Client: The target is a bacterial putative restriction endonuclease domain-containing protein, or possibly one domain of it.

Target sequence: MGLDLRITDMAGARPEHSAVIVNFVSAIREQLFQSTCYVFSDNVQYKWNTKDGEEKIVIPDASINCRVKARKGNSFFDIPRFVMEVLSPSTEQYDRGEKMELYRQQEVDEYWIVDWEERKVEIYNLDYDEKQEPQYYLWKVVTEKNKEDLKIVHFQNLQITFEKLFAEIDLV

Starting minibinder: MTPEEREEREAAIAELNDEVADLLGGIGQQYDQNGSIEPEILEKFREAKAKVRAVIKVLQDEIAAS

Co-folded model of the target and the binder:
């Protein structure tokens, strides 16, 4: 996958990858009634400018965006507060590298990297170092052993359990 | 340092990281409830968080120096 445009290539994604996305989006959408925030699956684009002036286009596997009315056409230009990426072999390098760096620079509050094979959630929170530069800090790696620790740090009124996130992915 | 002393510091760091997460969540809750956050309240969260992160750094430096 090249930089921005090739990140959107969904050819060859495993059904389990999609099942995690559907589980997340379904559980969260149900809880966002009468909210200015909306949860999206892997079908919306974000278009952002980097510090170098380059335009980047990304399609997160899931996002929670609280500035949905700022959309132009089919793309969002504002920053979601939350992004989730579900690992696949074709995208893992980007999810941990260039994509993570892009989300950090744009100051996305919370970033989850989800491994469906290992049933593991890495939860990164955006914060600022001594020089006031945005950085991601790993808060917790959630697995079966500590599954009760799963939460969306920046949306404490939204609930999703480890069981619900990985529900029935073995059936697909 | 001894393995026990290292383990104590690692456990303390984990607890302090939970405190940072709670403070970040508190900021989010203010926005969720009010649509914004008053500058004085935001500064209170930031000050509390900075104190916690300073302790984390001291513990991390002690582990790295051992």
């Amino acid at each position: 996958m090249g930089l921005d445009l090739r990140i959107t290539d969904m050819a060859g994604a495993r059904p389990e990858h999609s099942a995690v996305i559907v589980n997340f989006v379904s559980a969260i959408r149900e809880q966002l009634f009468q909210s200015t925030c909306y949860v999206f699956s892997d079908n919306v684009q974000y278009k952002w400018n980097t510090k170098d002036g380059e335009e980047k286009i990304v399609i997160p596997d899931a996002s929670i965006n609280c500035r949905v009315k700022a959309r132009k056409g089919n793309s969002f230009f504002d920053i979601p507060r939350f992004v989730m990426e579900v690992l696949s072999p074709s995208t893992e390098q980007y999810d941990r590298g260039e994509k993570m760096e892009l989300y950090r620079q744009q100051e996305v509050d919370e970033y989850w990297i989800v491994d469906w094979e290992e049933r593991k959630v890495e939860i990164y929170n955006l914060d600022y170092d001594e020089k006031q530069e945005p950085q991601y800090y790993l808060w917790k790696v959630v697995t079966e052993k500590n599954k009760e620790d799963l939460k969306i740090v920046h949306f404490q009124n939204l609930q999703i359990t480890f069981e619900k996130l990985f529900a029935e992915i073995d059936l697909v | 340092m001894t393995p026990e002393e290292r383990e104590e510091r690692e456990a303390a760091i984990a607890e302090l990281n939970d405190e940072v997460a709670d403070l970040l969540g508190g900021i989010g809750q203010q926005y969720d409830q009010n649509g914004s956050i008053e500058p004085e309240i935001l500064e209170k969260f930031r000050e509390a968080k900075a104190k916690v992160r300073a302790v984390i750094k001291v513990l991390q430096d002690e582990i790295a120096a051992s």

Consultant: All the structures and changes in binding we discuss are predictions, not measurements.

Client: With the starting design as the template, what does D18E/K57I do to the binder?

Consultant: It is predicted to destabilize the complex severely. In the template, D18 on the binder's first helix hydrogen-bonds to target W139 and forms a salt bridge with target K140, while K57 on the second helix has no lasting contact. The variant cannot be placed with confidence, and this step alone cannot apportion the blame.

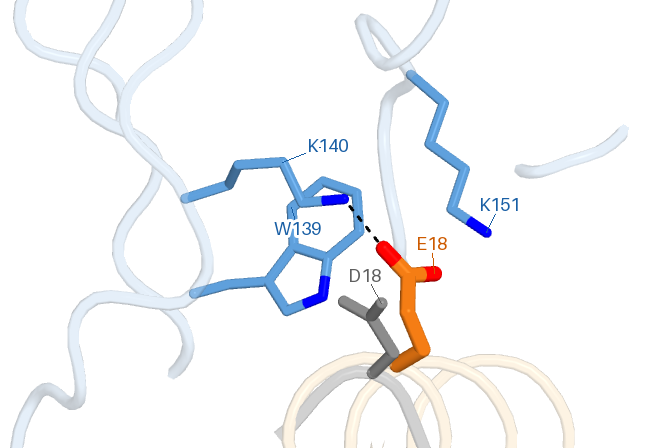
D18E near target W139, K140 and K151, with the old side chain in gray, the new one in orange and target residues in blue. Only one of the repeated predictions is pictured each time, with dashes for its possible hydrogen bonds; the text follows the consensus of the predictions, so the two can differ.

Client: And D18E by itself?

Consultant: Predicted binding is reduced. Glutamate keeps the salt bridge to target K140 and reaches K151, while binder L24 picks up target V153. However, the hydrogen bond to target W139 gives way to simple packing, so the shorter aspartate may fit better. The milder loss suggests that K57I contributed to the previous result.

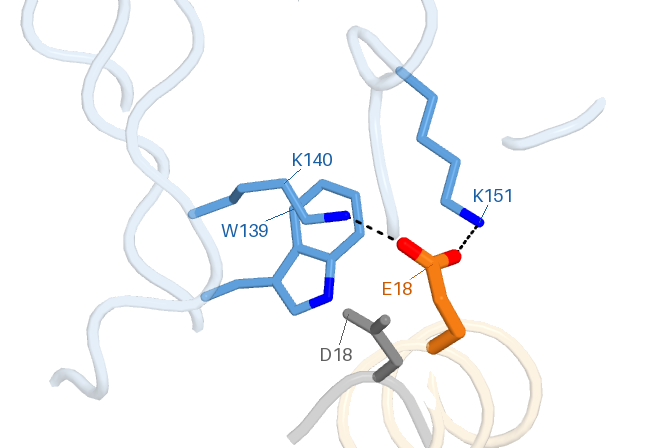
D18E with target W139, K140 and K151.

Client: What about D18K?

Consultant: It underperforms badly in silico, and no reliable binding arrangement emerges. A lysine replaces the acid that paired with target K140, probably turning attraction into repulsion.

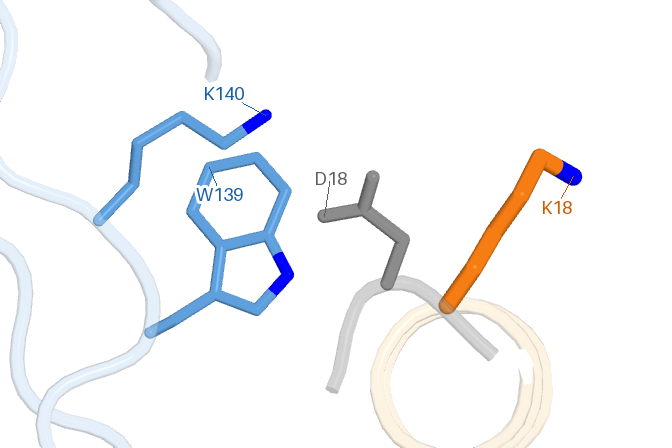
D18K with target W139 and K140.

Client: How does A21V/L24M compare with the template?

Consultant: Predicted binding is reduced. Both sites lie on the first helix. Valine rests against target W139 and V153, as alanine does. Methionine keeps leucine's contacts with target N125 and H154 and extends to D127. Since no partner is lost, the contacts do not explain the decline.

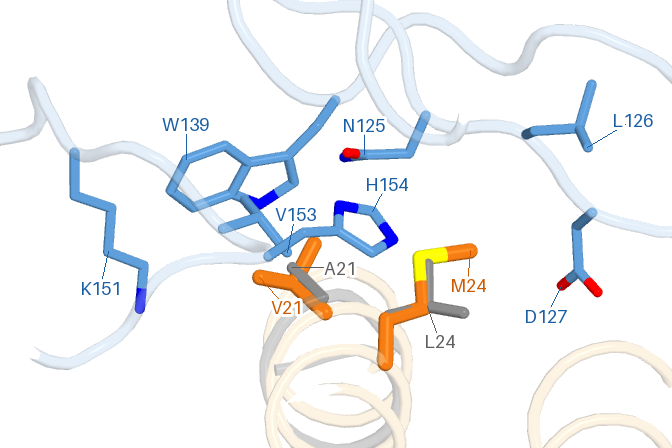
A21V/L24M amid target residues including N125, D127, W139, V153 and H154.

Client: What happens with R53E?

Consultant: The substitution is predicted to destabilize the complex greatly. R53, on the second helix, lies against target D127 and Y137 and forms a salt bridge with D127. Glutamate would put one negative charge against another, which may be why the variant has no dependable placement.

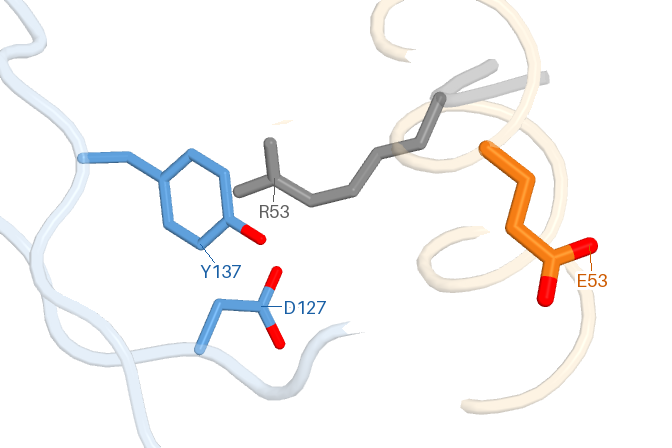
R53E overlaid on the template's pose, with target D127 and Y137.

Client: And N17V?

Consultant: Predicted binding is sharply reduced, and the binder's position becomes uncertain. N17, on the first helix, only grazes target W139, so its contacts hardly account for so large an effect. A branched, nonpolar valine may suit this stretch of helix poorly.

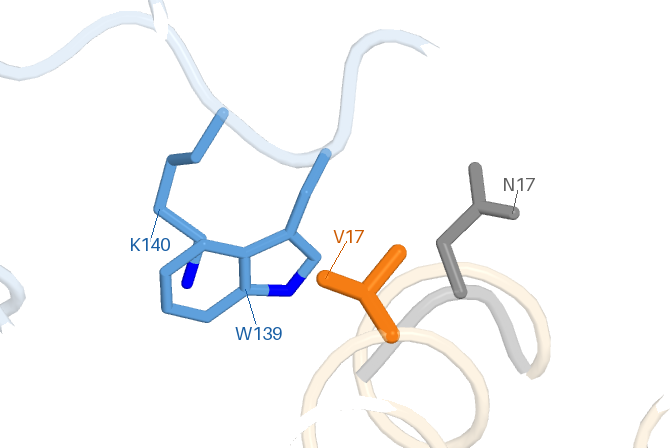
N17V overlaid on the template's pose, with target W139 and K140.

Client: What does A21V do without L24M?

Consultant: It underperforms in silico, this time without a trustworthy pose. Alanine's methyl group sits against target W139 and V153. Valine can occupy that spot, as it did alongside L24M, but neither variant matches the template, so I infer that the smaller side chain fits more comfortably.

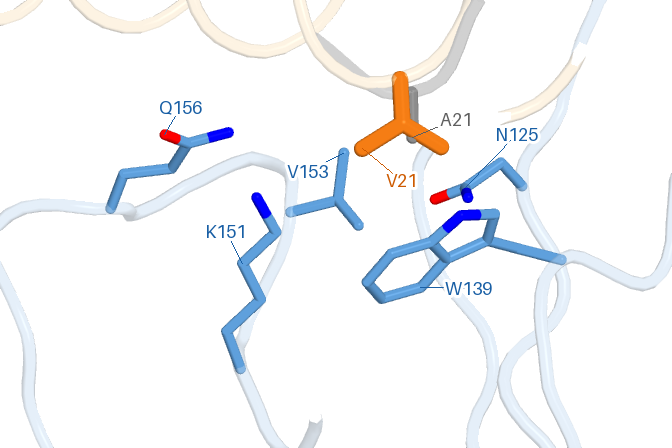
A21V with target W139, V153 and their neighbors.

Client: How does K49N/R53H fare?

Consultant: It is predicted to destabilize the complex substantially. K49 and R53 sit a turn apart on the second helix, both forming salt bridges with target D127. Asparagine and histidine are shorter and largely uncharged, and the variant finds no convincing placement. Losing the positive pair is a plausible cause, though the individual effects cannot be separated.

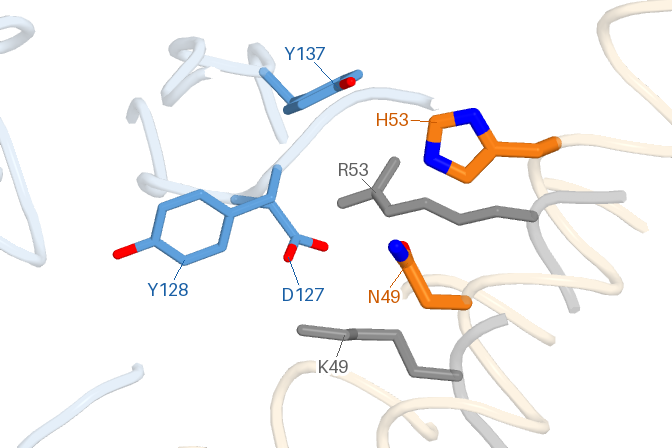
K49N/R53H overlaid on the template's pose, with target D127, Y128 and Y137.

Client: What about G25S?

Consultant: Predicted binding is reduced. G25, on the first helix, just brushes target V153 and Q156, and with serine the arrangement is no longer clear. Even a small side chain may crowd this approach to the target's loop.

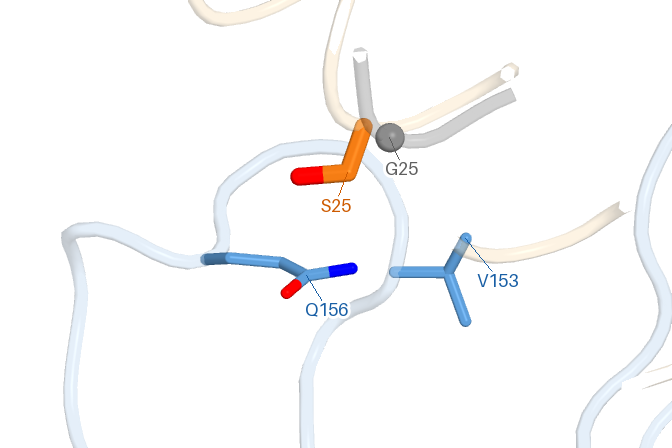
G25S with target V153 and Q156.

Client: And G26I/R53W?

Consultant: That pair underperforms by a wide margin in silico and yields no credible pose. Isoleucine adds bulk to the first helix where glycine skims target Q156. Tryptophan could in principle stack against target Y137, but it cannot replace arginine's salt bridge to D127. Either substitution could be responsible.

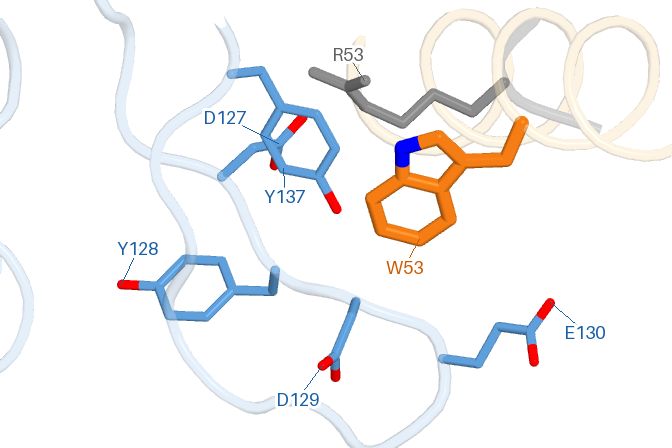
R53W overlaid on the template's pose, with target D127, Y137 and nearby residues.

Client: What comes of A21V/D32I?

Consultant: Predicted binding is greatly reduced, with no secure placement. Besides enlarging the residue that faces target W139 and V153, this removes the salt bridge between binder D32, on the first helix, and target R81. A21V alone costs less, so D32I appears to add to the damage.

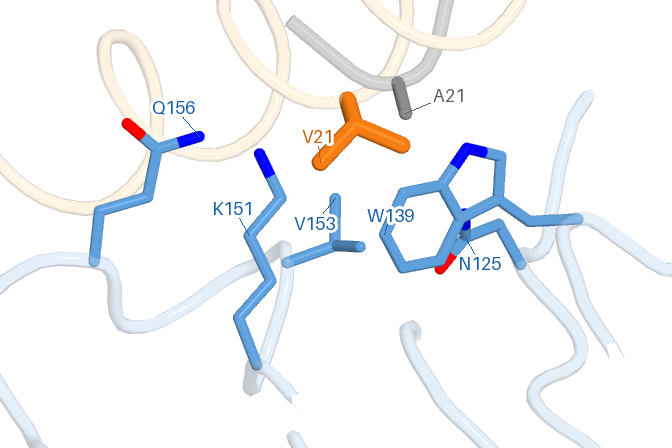
A21V overlaid on the template's pose, with target W139, V153 and their neighbors.

Client: What does R53I do?

Consultant: It is predicted to destabilize the complex heavily, leaving the pose unresolved. Isoleucine offers a hydrophobic surface, but lacks the reach and charge that let arginine engage target Y137 and D127 together. Taken with R53E, this suggests that merely avoiding a negative charge here is not enough.

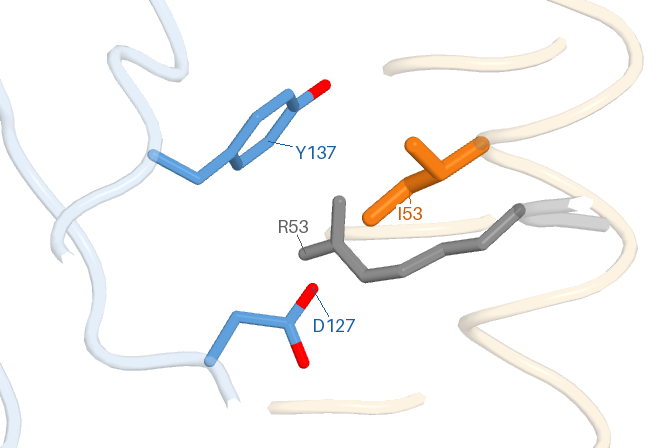
R53I with target D127 and Y137.

Client: How about D32Y/K49R?

Consultant: It outperforms the template in silico. Position 32 gives up its salt bridge to target R81, and the tyrosine settles against target L32, F155 and N157, a partly hydrophobic patch that suits an aromatic ring. R49 keeps lysine's packing and salt bridge with target D127.

Elsewhere, binder A21 gains a backbone hydrogen bond to target Q156, binder L24 meets target V153, and binder Y31 meets target C66, while binder D22 loses its salt bridge to target K151. The new aromatic packing is an appealing explanation, but neither substitution is isolated. Both carry forward in the new template.

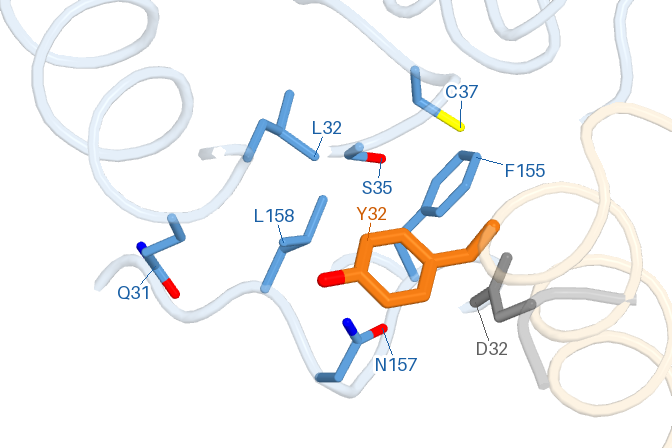
D32Y with target L32, F155, N157 and surrounding residues.

Client: On that template, what does A50R do?

Consultant: Predicted binding is drastically reduced, and the binder has no well-defined placement. A50, on the second helix, makes no consistent target contact, so no lost interaction explains this. A long, charged side chain might disturb the helix's surroundings, but that is speculation.

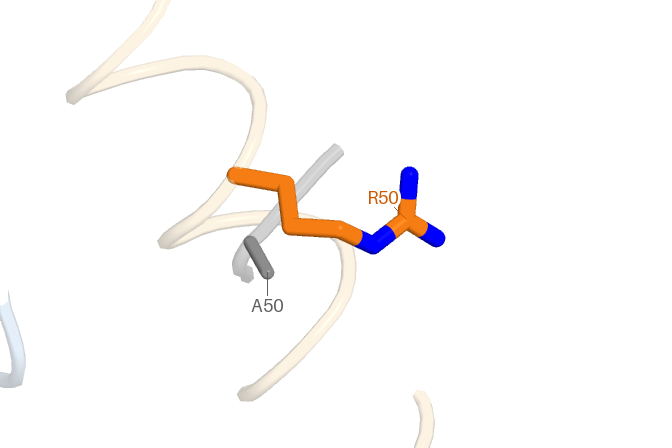
A50R overlaid on the template's pose, with no target residue close enough to draw.

Client: And R46W?

Consultant: It underperforms in silico. In the template, R46 on the second helix both leans on target Y128 and hydrogen-bonds to it. Tryptophan preserves only the packing. Binder D22 regains target K151, but the contacts of binder A21, L24 and Y31 with target Q156, V153 and C66, respectively, disappear. The cost may therefore reflect both the missing hydrogen bond and a subtly altered fit along the first helix.

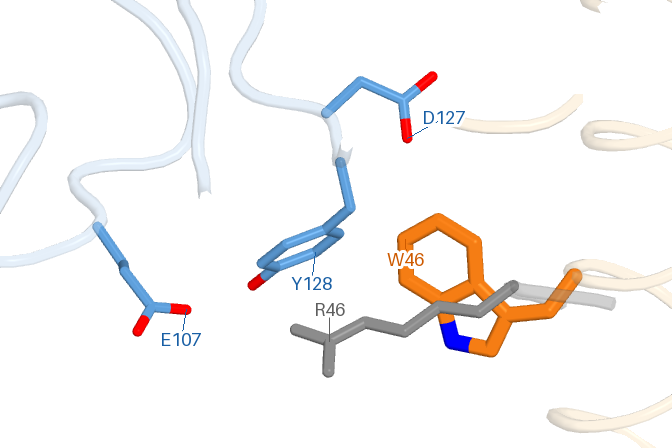
R46W with target E107, D127 and Y128.

Client: What about E8A?

Consultant: This substitution is predicted to stabilize the complex, and it joins the template. Position 8 lies early in the first helix, and neither residue there holds a contact with the target, so the interface offers no explanation. Alanine favors helices and removes a charge from a glutamate-rich stretch, which could help the binder's own fold.

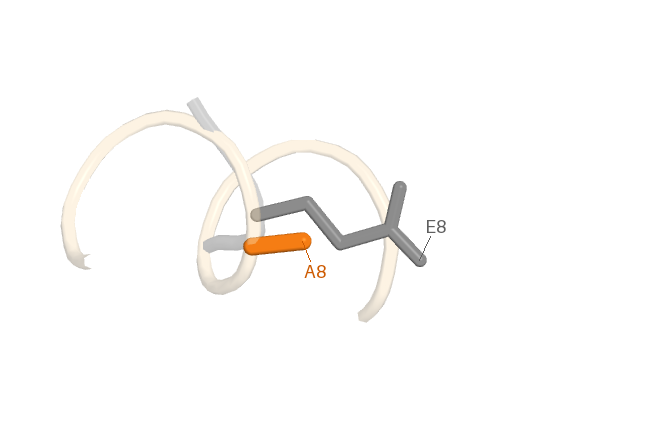
E8A, with no target residue close enough to draw.

Client: How does D22Q/G35A turn out?

Consultant: Predicted binding is reduced. Glutamine at 22 stays on the fringe of target K151 and Q156, as aspartate does. G35, in the loop between the binder's helices, lightly touches target T36, C66 and R67, whereas alanine has no stable partner. Binder L24 also loses target V153. The loop may need glycine's flexibility, but the pair leaves that unproven.

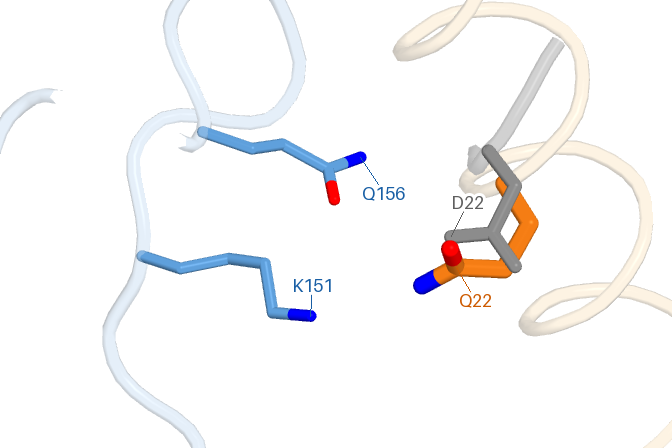
D22Q with target K151 and Q156.

Client: And L24D?

Consultant: Predicted binding is improved, so the substitution enters the template. Leucine touches target N125, V153 and H154; aspartate keeps V153 and H154 but lets go of N125. The hydrogen bond from binder R46 to target Y128 also reappears. A short, polar side chain may be more at home beside the histidine, although no new salt bridge or hydrogen bond from D24 itself accounts for the gain.

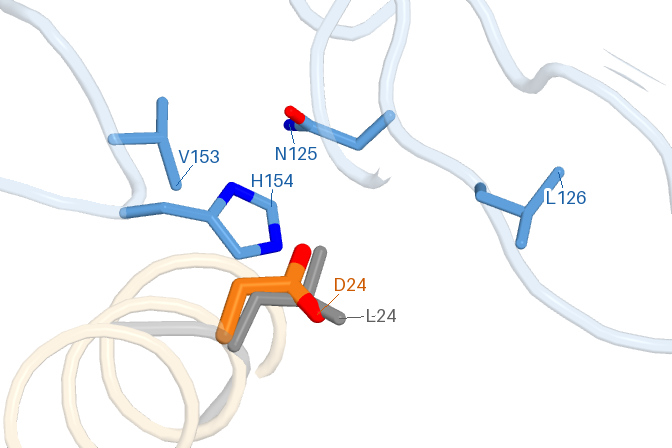
L24D with target N125, L126, V153 and H154.

Client: What does D18V/Y32S do?

Consultant: It is predicted to destabilize the complex severely. Valine cannot maintain the salt bridge from binder D18 to target K140 and finds no steady replacement. Serine gives up tyrosine's packing against target L32, C37, F155 and N157, making a backbone hydrogen bond to target T36 instead, and the binder shifts position. Two well-separated anchors go at once, so I cannot say which loss matters more.

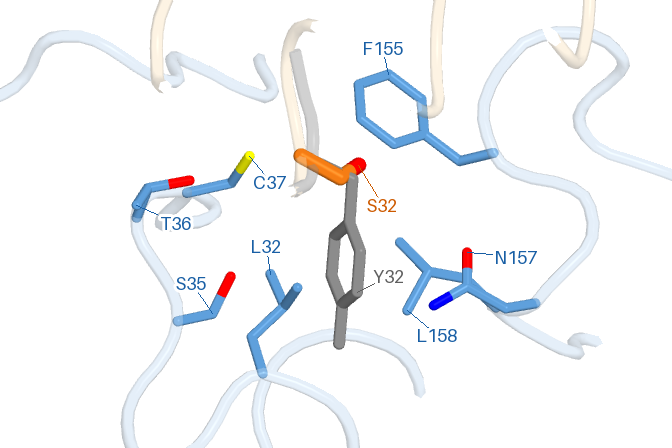
Y32S with target L32, T36, C37, F155, N157 and their neighbors.

Client: Which design comes out best overall?

Consultant: The template carrying E8A/L24D/D32Y/K49R. It far outperforms the starting design in silico, and its interface is modelled with confidence.

Final sequence: MTPEEREAREAAIAELNDEVADLDGGIGQQYYQNGSIEPEILEKFREARAKVRAVIKVLQDEIAAS

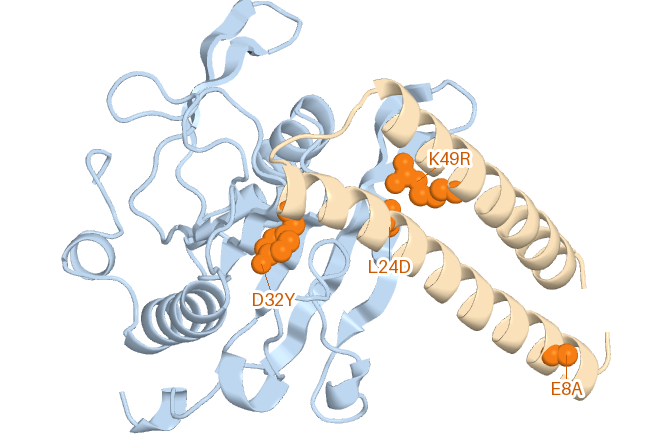
The whole final complex, with the target in pale blue, the binder in pale orange and the side chains that differ from the start as orange spheres.

Client: So what does this target want from a binder?

Consultant: On the binder's first helix, the predictions favor a short acid at 18 to pair with target K140, and a small alanine at 21 against target W139 and V153. Beside them, N17 makes a backbone hydrogen bond to target W139. Aspartate is preferred to leucine at 24, next to target V153 and H154. Farther along, binder Y31 contacts target C66 and hydrogen-bonds to R81, while binder Y32 covers target L32, C37, F155 and N157, though its benefit is only seen together with K49R.

On the second helix, they favor long, positive side chains: R49 and R53 for target D127, with R53 also against target Y137, and R46 for packing and hydrogen bonding with target Y128. Away from the interface, alanine is preferred to glutamate at binder position 8.

The predictions argue against reversing the charge at binder positions 18 or 53, trading R46 or R53 for a hydrophobic residue, enlarging A21 or G25, and putting valine at 17 or arginine at 50. The last two show that a position with little or no target contact is not necessarily free to change.